Q: A lone tryptophan sits among the strands of this site on a DUF1566 domain-containing protein from Pandoraea. How does my 64-residue minibinder meet that surface?

The target: MTQVTLEAVYAKQTELAKLTASLLAAVATPKTTRIEIPAAVVELRPGEHYAGEVLNEDGTLKHRLALVAVSPEAAHSWEGSAEFAKNLGYSRPTRDEARLLLANCRPHLPKEGWFWTDDAYEQNAAYAWSCHLGCGYTFINPKSYEGLAVAVRLIPLTA

The starting binder: SKVEEFKRRLEEILEDNPDDDPDDLMEKLDDLYEEYLFEMGLSEEEAKEVVAEFEEFMDENFPR

This is the structural model for those sequences.
């Protein structure tokens, strides 16, 4: 029959204190937000470069994006940039899509200058938004001025 | 000229704000650009020059 000792009691108290501290640390852990990113297979056409996913404000997937073409010269008005994309069967990038292109398609874009986005400037109809190729900051430019044209393909969701 | 003054003020923003984070710096540069485009009474030729100077300034100072 094993006699209870003060050392045995102290050891149990120490074990309990450790368990209590561990539990308190676990319940005090700040809550995290988790999102689920489903796996997908995206087929790209020859010469396209994958730019990533565009999300809705609630975090759900809106569409995927591919870079299709960049004009060889900065020779397009804002309307000319729309024609460039339309003649290829595609779209101009929005400002957010332009930033996605710079994040993920950098080797396939010119190193300097700027390109037209699809976004008009609502405060002055003579202006539209452009994206700087060096730093990705967006600026307005007069629609009649000449810049690079970019075409992107919006890759719709499949089930 | 208005265009030369614009160029000087762009450079002054860089010189006077060496410790700004990038977003604060870009806001100041963008505010100056819009001031010249909309508030300085530029001729059509002056506006073309302001746009060209801003592009050159951005390319020189904010490379990839």
């Amino acid at each position: 029959m094993t006699q209870v000792t003060l050392e045995a009691v102290y050891a149990k108290q120490t074990e309990l204190a450790k368990l209590t501290a561990s539990l308190l640390a676990a319940v005090a852990t700040p809550k995290t937000t988790r999102i689920e990113i489903p796996a997908a297979v995206v087929e790209l056409r020859p010469g396209e470069h994958y730019a990533g996913e565009v999300l809705n404000e609630d975090g759900t997937l809106k569409h995927r994006l591919a870079l299709v073409a960049v004009s060889p010269e900065a020779a397009h008005s804002w309307e000319g940039s729309a024609e460039f994309a339309k003649n290829l069967g595609y779209s101009r990038p929005t400002r957010d899509e332009a930033r996605l292109l710079l994040a993920n398609c950098r080797p396939h874009l010119p190193k300097e200058g700027w390109f037209w986005t699809d976004d008009a400037y609502e405060q002055n109809a003579a202006y539209a938004w452009s994206c700087h190729l060096g730093c990705g900051y967006t600026f307005i430019n007069p629609k009649s001025y000449e810049g690079l044209a970019v075409a992107v393909r919006l890759i719709p969701l499949t089930a | 000229s208005k265009v030369e003054e614009f160029k000087r003020r762009l450079e002054e923003i860089l010189e006077d704000n060496p410790d700004d984070d990038p977003d604060d710096l870009m806001e100041k540069l963008d505010d100056l650009y819009e001031e010249y485009l909309f508030e300085m009474g530029l001729s059509e030729e002056e506006a073309k020059e302001v746009v060209a100077e801003f592009e050159e300034f951005m390319d020189e100072n904010f490379p990839r």

A: Mainly through its second and third helices. Binder Glu55 meets that tryptophan, target Trp114, while other side chains lie against the target's His132, Tyr137, Phe139, Ile140 and Tyr145. Every structure and outcome here is a computed prediction, not a laboratory measurement. Each candidate is built on, and compared with, the best design so far, called the template.

Q: Does Tyr33→Leu + Phe54→Arg loosen the binder's predicted hold?

A: Yes, greatly. In the template, binder Tyr33 hydrogen-bonds to target Asn141 and the Ile140 backbone, while binder Phe54 rests against target Phe139. The candidate cannot be placed reliably. Leucine lacks the hydroxyl and arginine brings charge to a nonpolar contact, so either could be responsible.

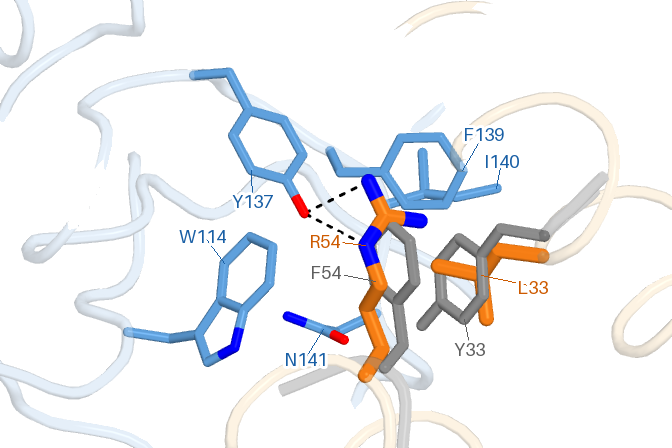
Tyr33→Leu + Phe54→Arg, with old side chains in gray, new ones in orange, and target residues including Phe139, Ile140 and Asn141 in blue. These views use one predicted model apiece and draw its polar contacts as dashes; the discussion ignores those that don't recur across predictions.

Q: Is predicted binding better after Val51→Tyr + Glu55→Val, or not?

A: No, it is far worse. On the binder's third helix, Val51 fits against target Pro142 and Tyr145, and Glu55 touches and hydrogen-bonds to target Trp114. No dependable complex emerges. Tyrosine may crowd a small space, and valine's side chain cannot hydrogen-bond, but the two effects are not separated.

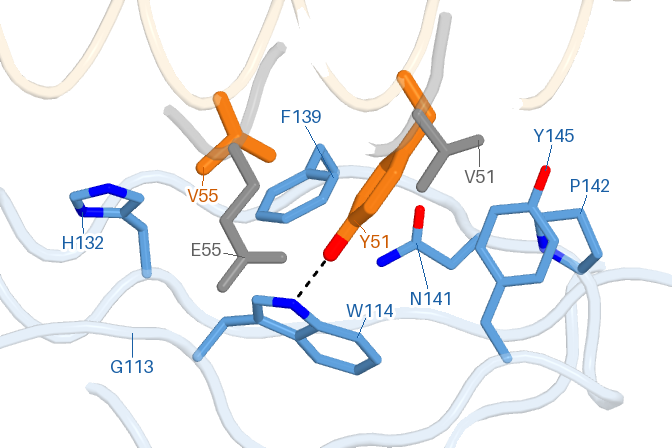
Val51→Tyr + Glu55→Val beside target Trp114, Pro142 and Tyr145.

Q: Where does Asp59→Tyr belong: stronger binder, weaker binder or no change?

A: A much weaker binder, by prediction. Binder Asp59 hydrogen-bonds to target His132 and the Gly113 backbone, despite the like charge of target Glu112 nearby. With tyrosine, the binder's position becomes uncertain, which suggests that this polar spot suits a compact carboxylate better than a large ring.

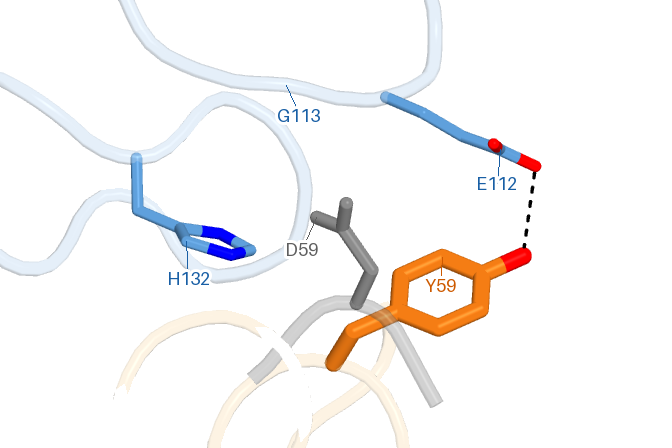
Asp59→Tyr with target Glu112, Gly113 and His132.

Q: Can I order Met58→Ser without worrying about losing binding?

A: No, predicted binding falls sharply. Binder Met58 reaches from the third helix to lie against target His132. Serine yields no trustworthy arrangement, probably because it is too short and polar to cover that ring.

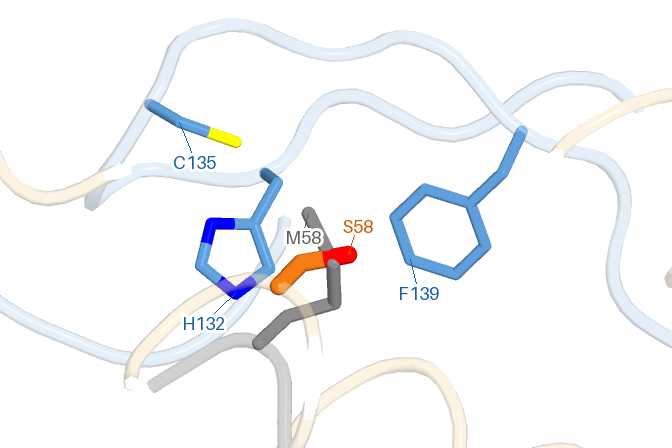
Met58→Ser near target His132, Cys135 and Phe139.

Q: Does Val51→Leu + Asp59→Ala improve the computed affinity?

A: No, it drops steeply. Leucine adds bulk where the binder meets target Pro142 and Tyr145, and alanine removes the group that bonds to target Gly113 and His132. Either may explain why the candidate finds no clear seat.

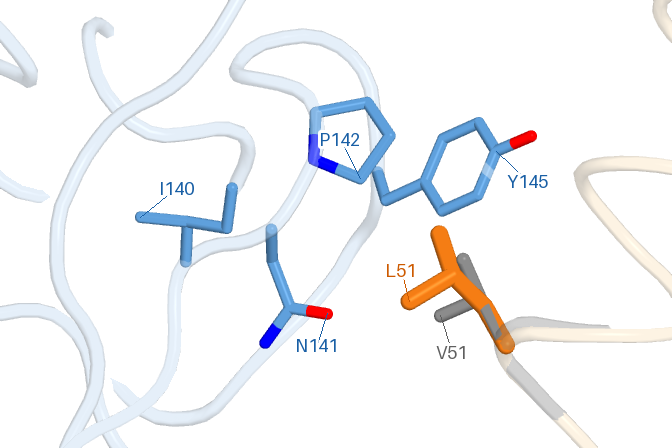
Val51→Leu laid onto the earlier design's pose, near target Pro142 and Tyr145.

Q: So if I introduce Met58→Leu + Pro63→Val, does binding go down?

A: No, it is predicted to go up, and this candidate becomes the template. Binder Leu58 keeps the contact with target His132 and adds Phe139. In the binder's tail, Pro63 only grazes target Gly134, and valine has no consistent partner. Leucine therefore looks the likelier contributor, though the pair does not prove it. Hydrogen bonds also shift elsewhere: binder Glu34 gains one to target Tyr121, for example, while binder Tyr33 loses its bond to Asn141.

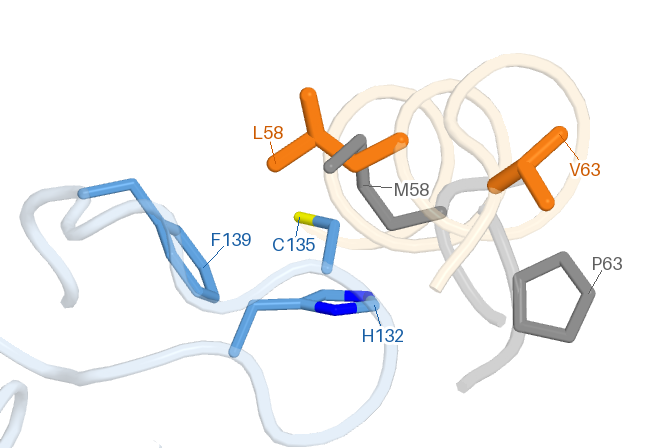
Met58→Leu + Pro63→Val with target His132, Cys135 and Phe139.

Q: Does Met26→Ile + Arg64→Lys reduce the hold on the target?

A: Yes, the modelled hold is much reduced. Binder Met26, on the second helix, leans on target Tyr137, and the binder's terminal Arg64 lies near the similarly charged target Arg106. Isoleucine shortens the reach, while lysine keeps the charge. With no reliable complex, the cause stays open.

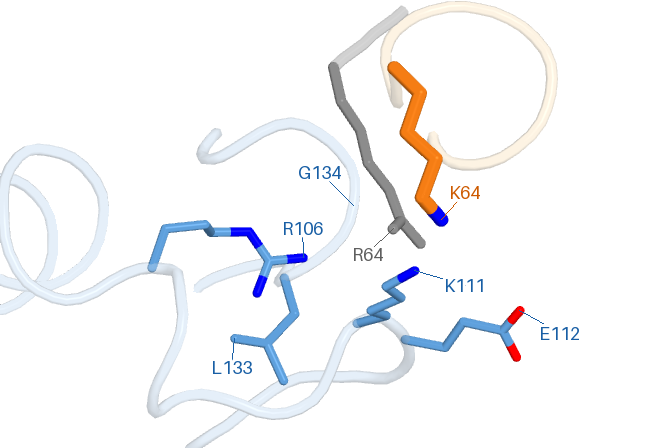
Arg64→Lys laid onto the earlier design's pose, near target Arg106 and Lys111.

Q: Is binding better with Tyr33→Ile + Leu37→Ala?

A: No, the prediction is far worse. Binder Tyr33 covers target Phe139 and Ile140 and bonds to the latter's backbone. One helical turn along, Leu37 touches target Tyr127 and Ile140. Shrinking both plausibly strips too much from this nonpolar patch, and the candidate has no settled placement.

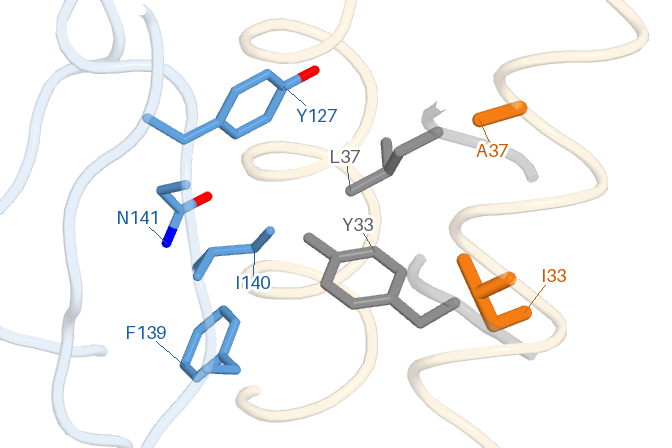
Tyr33→Ile + Leu37→Ala laid onto the earlier design's pose, with target Tyr127, Phe139 and Ile140.

Q: How would you sort Met26→Trp + Ala47→Leu: stronger, weaker or unchanged?

A: Far weaker, as computed. Binder Met26 contacts target Tyr137, whereas binder Ala47 only brushes target Tyr145. Both replacements are larger and one or both may fit poorly, but the complex is too uncertain to show a clash.

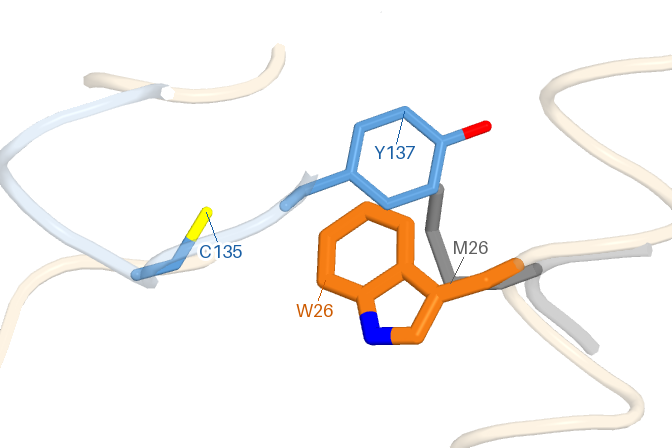
Met26→Trp beside target Cys135 and Tyr137.

Q: Is Phe38→Leu + Phe62→Asn safe to order?

A: No, expect a large loss of binding. Binder Phe38 nestles among target Tyr121, Asn124, Tyr127 and Ile140, and Phe62 in the binder's tail meets target Cys135 and Tyr137. No convincing fit remains, perhaps because broad rings are lost at both ends of the interface.

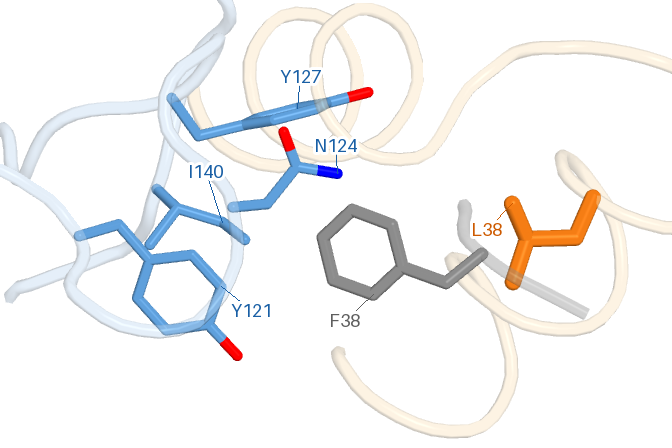
Phe38→Leu laid onto the earlier design's pose, among target Tyr121, Asn124, Tyr127 and Ile140.

Q: Does Lys48→Val improve affinity?

A: No, predicted affinity drops. Binder Lys48, on the third helix, lies along target Tyr145, which valine scarcely reaches. Lysine has a long hydrocarbon stem beneath its charge, and that length seems useful here.

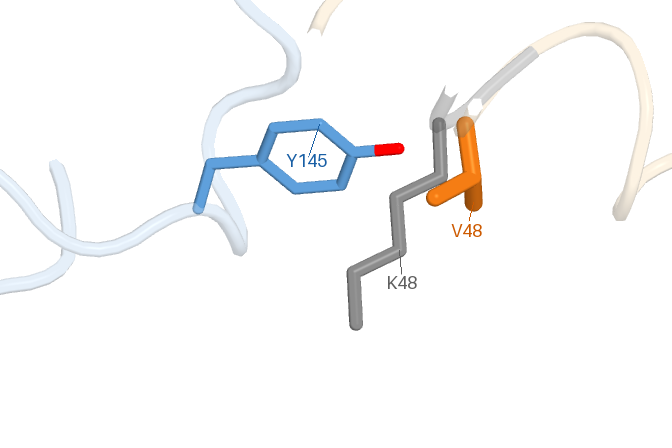
Lys48→Val next to target Tyr145.

Q: If I introduce Tyr33→Leu + Leu37→Phe, does binding go down?

A: Yes, by a wide margin in the prediction. The swap removes binder Tyr33's hydrogen bond to the target's Ile140 backbone and puts a ring where binder Leu37 meets target Tyr127 and Ile140. The binder's placement becomes doubtful, so a ring one turn away is apparently no substitute.

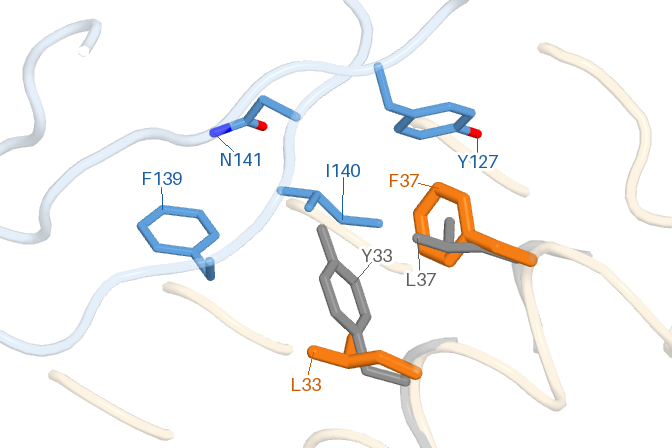
Tyr33→Leu + Leu37→Phe laid onto the earlier design's pose, with target Tyr127, Phe139 and Ile140.

Q: Does Tyr33→Phe + Glu55→Asp weaken the hold?

A: Yes, the predicted hold is far weaker. Phenylalanine keeps the ring but lacks the hydroxyl that bonds to target Ile140. Aspartate keeps the charge but has one carbon less with which to reach target Trp114. No firm arrangement results, and either modest-looking change could be the reason.

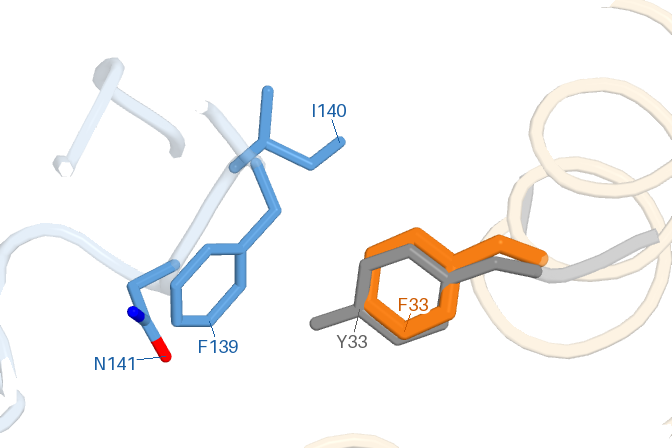
Tyr33→Phe laid onto the earlier design's pose, beside target Phe139, Ile140 and Asn141.

Q: Is binding better after Glu55→His, or not?

A: Far better, by prediction, and this becomes the template. Like glutamate, binder His55 touches target Trp114 and bonds through its backbone to target His132. It gives up the hydrogen bond to Trp114, forms one to target Asn141, and presses against both Asn141 and His132. A flat, polar ring probably suits these aromatic and polar neighbours. Elsewhere, binder Tyr33 regains its bond to Asn141 and binder Asp30 meets target Phe139, although some contacts go, including binder Glu34's bond to Tyr121.

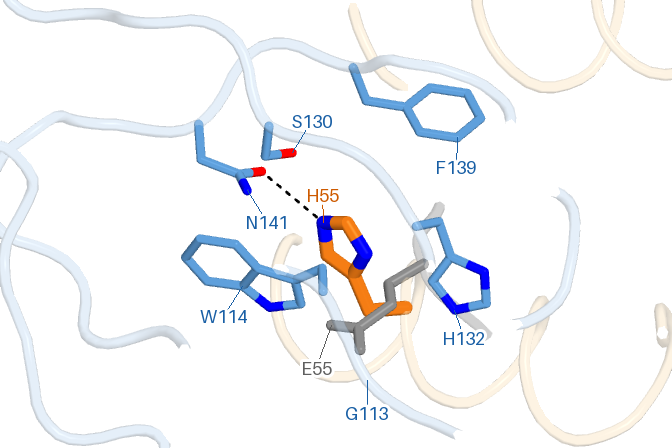
Glu55→His among target Trp114, His132 and Asn141.

Q: Which bin takes Val51→Ala + Val63→Pro: stronger, weaker or no change?

A: Stronger, as modelled, so both changes enter the template. Binder Ala51 still touches target Tyr145, and the restored Pro63 only skims target Gly134, as valine does. These local contacts do not explain the gain. The binder may settle differently, since its Leu37 gains contact with target Tyr127, its Phe38 with Asn124, and its Glu44 bonds to Ser144, while its tail loses some contacts.

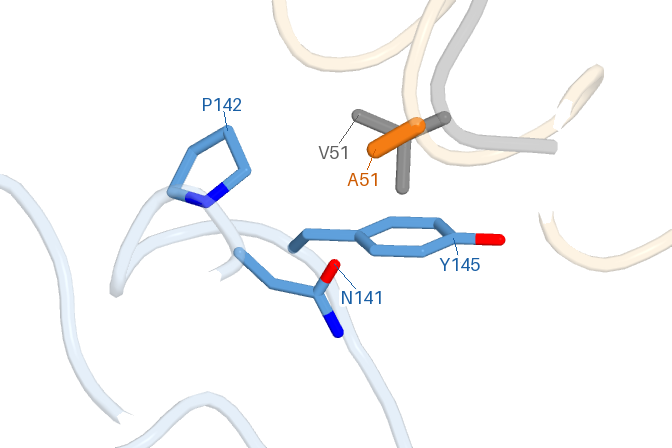
Val51→Ala near target Asn141, Pro142 and Tyr145.

Q: Can I order His55→Val + Asp59→His without risking binding?

A: No, binding is expected to drop heavily. Binder Val55 touches target Trp114, His132 and Phe139 but lacks histidine's hydrogen bond to Asn141. Binder His59 rests against target Glu112, removing a like-charge pairing but losing the bonds to Gly113 and His132. The new contacts seem not to repay the lost hydrogen bonds, though neither change can be blamed alone.

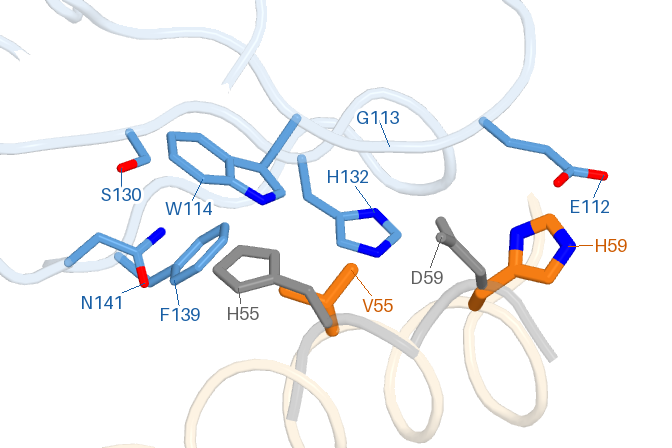
His55→Val + Asp59→His with target Glu112, Trp114, His132 and Asn141.

Q: Does Lys48→Arg raise the affinity?

A: No, computed affinity is about steady, and the template keeps lysine. Both long side chains lie against target Pro142, Ser144 and Tyr145. Arginine adds a hydrogen bond to Ser144 with no evident benefit.

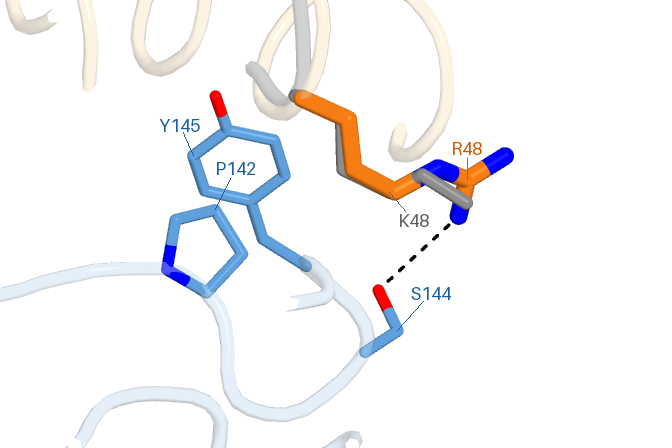
Lys48→Arg beside target Pro142, Ser144 and Tyr145.

Q: So if I introduce Lys48→Ala, does binding go down?

A: Yes, predicted binding drops. Alanine loses target Pro142 and Ser144 and hardly reaches Tyr145, and binder Glu44 loses its bond to Ser144. Taken with valine and arginine, this suggests that position 48 needs reach, though positive charge may contribute too.

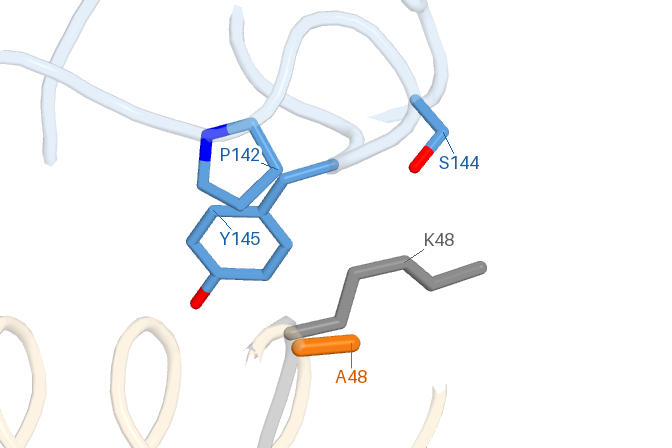
Lys48→Ala with target Pro142, Ser144 and Tyr145.

Q: Which design ranks highest overall?

A: The one carrying Val51→Ala + Glu55→His + Met58→Leu, which is predicted to bind far better than the start and has a confidently modelled interface.

Its sequence: SKVEEFKRRLEEILEDNPDDDPDDLMEKLDDLYEEYLFEMGLSEEEAKEVAAEFHEFLDENFPR

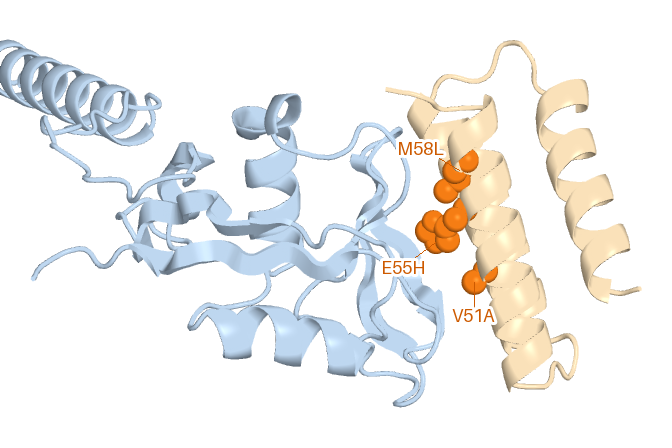
The whole final complex, with the target in pale blue, the binder in pale orange, and side chains that differ from the start as orange spheres.

Q: What does this target want from a binder?

A: The predictions favor nonpolar cover over its strands, held by well-placed hydrogen bonds. On the binder's second helix, that means Met26 against target Tyr137, Leu37 and Phe38 over target Tyr127 and Ile140, and Tyr33 bonding to target Ile140 and Asn141. These four binder positions change only in paired candidates, so their individual importance is inferred.

On the third helix, single changes give clearer evidence. The predictions favor long lysine or arginine at 48 beside target Tyr145, histidine at 55 between target Trp114 and Asn141, a nonpolar side chain such as leucine at 58 over target His132 and Phe139, and aspartate at 59 for target Gly113 and His132. Paired changes also point to a small residue at 51. Avoid short side chains at 48, a small polar one at 58, and replacements that give up side-chain hydrogen bonding at 33, 55 or 59.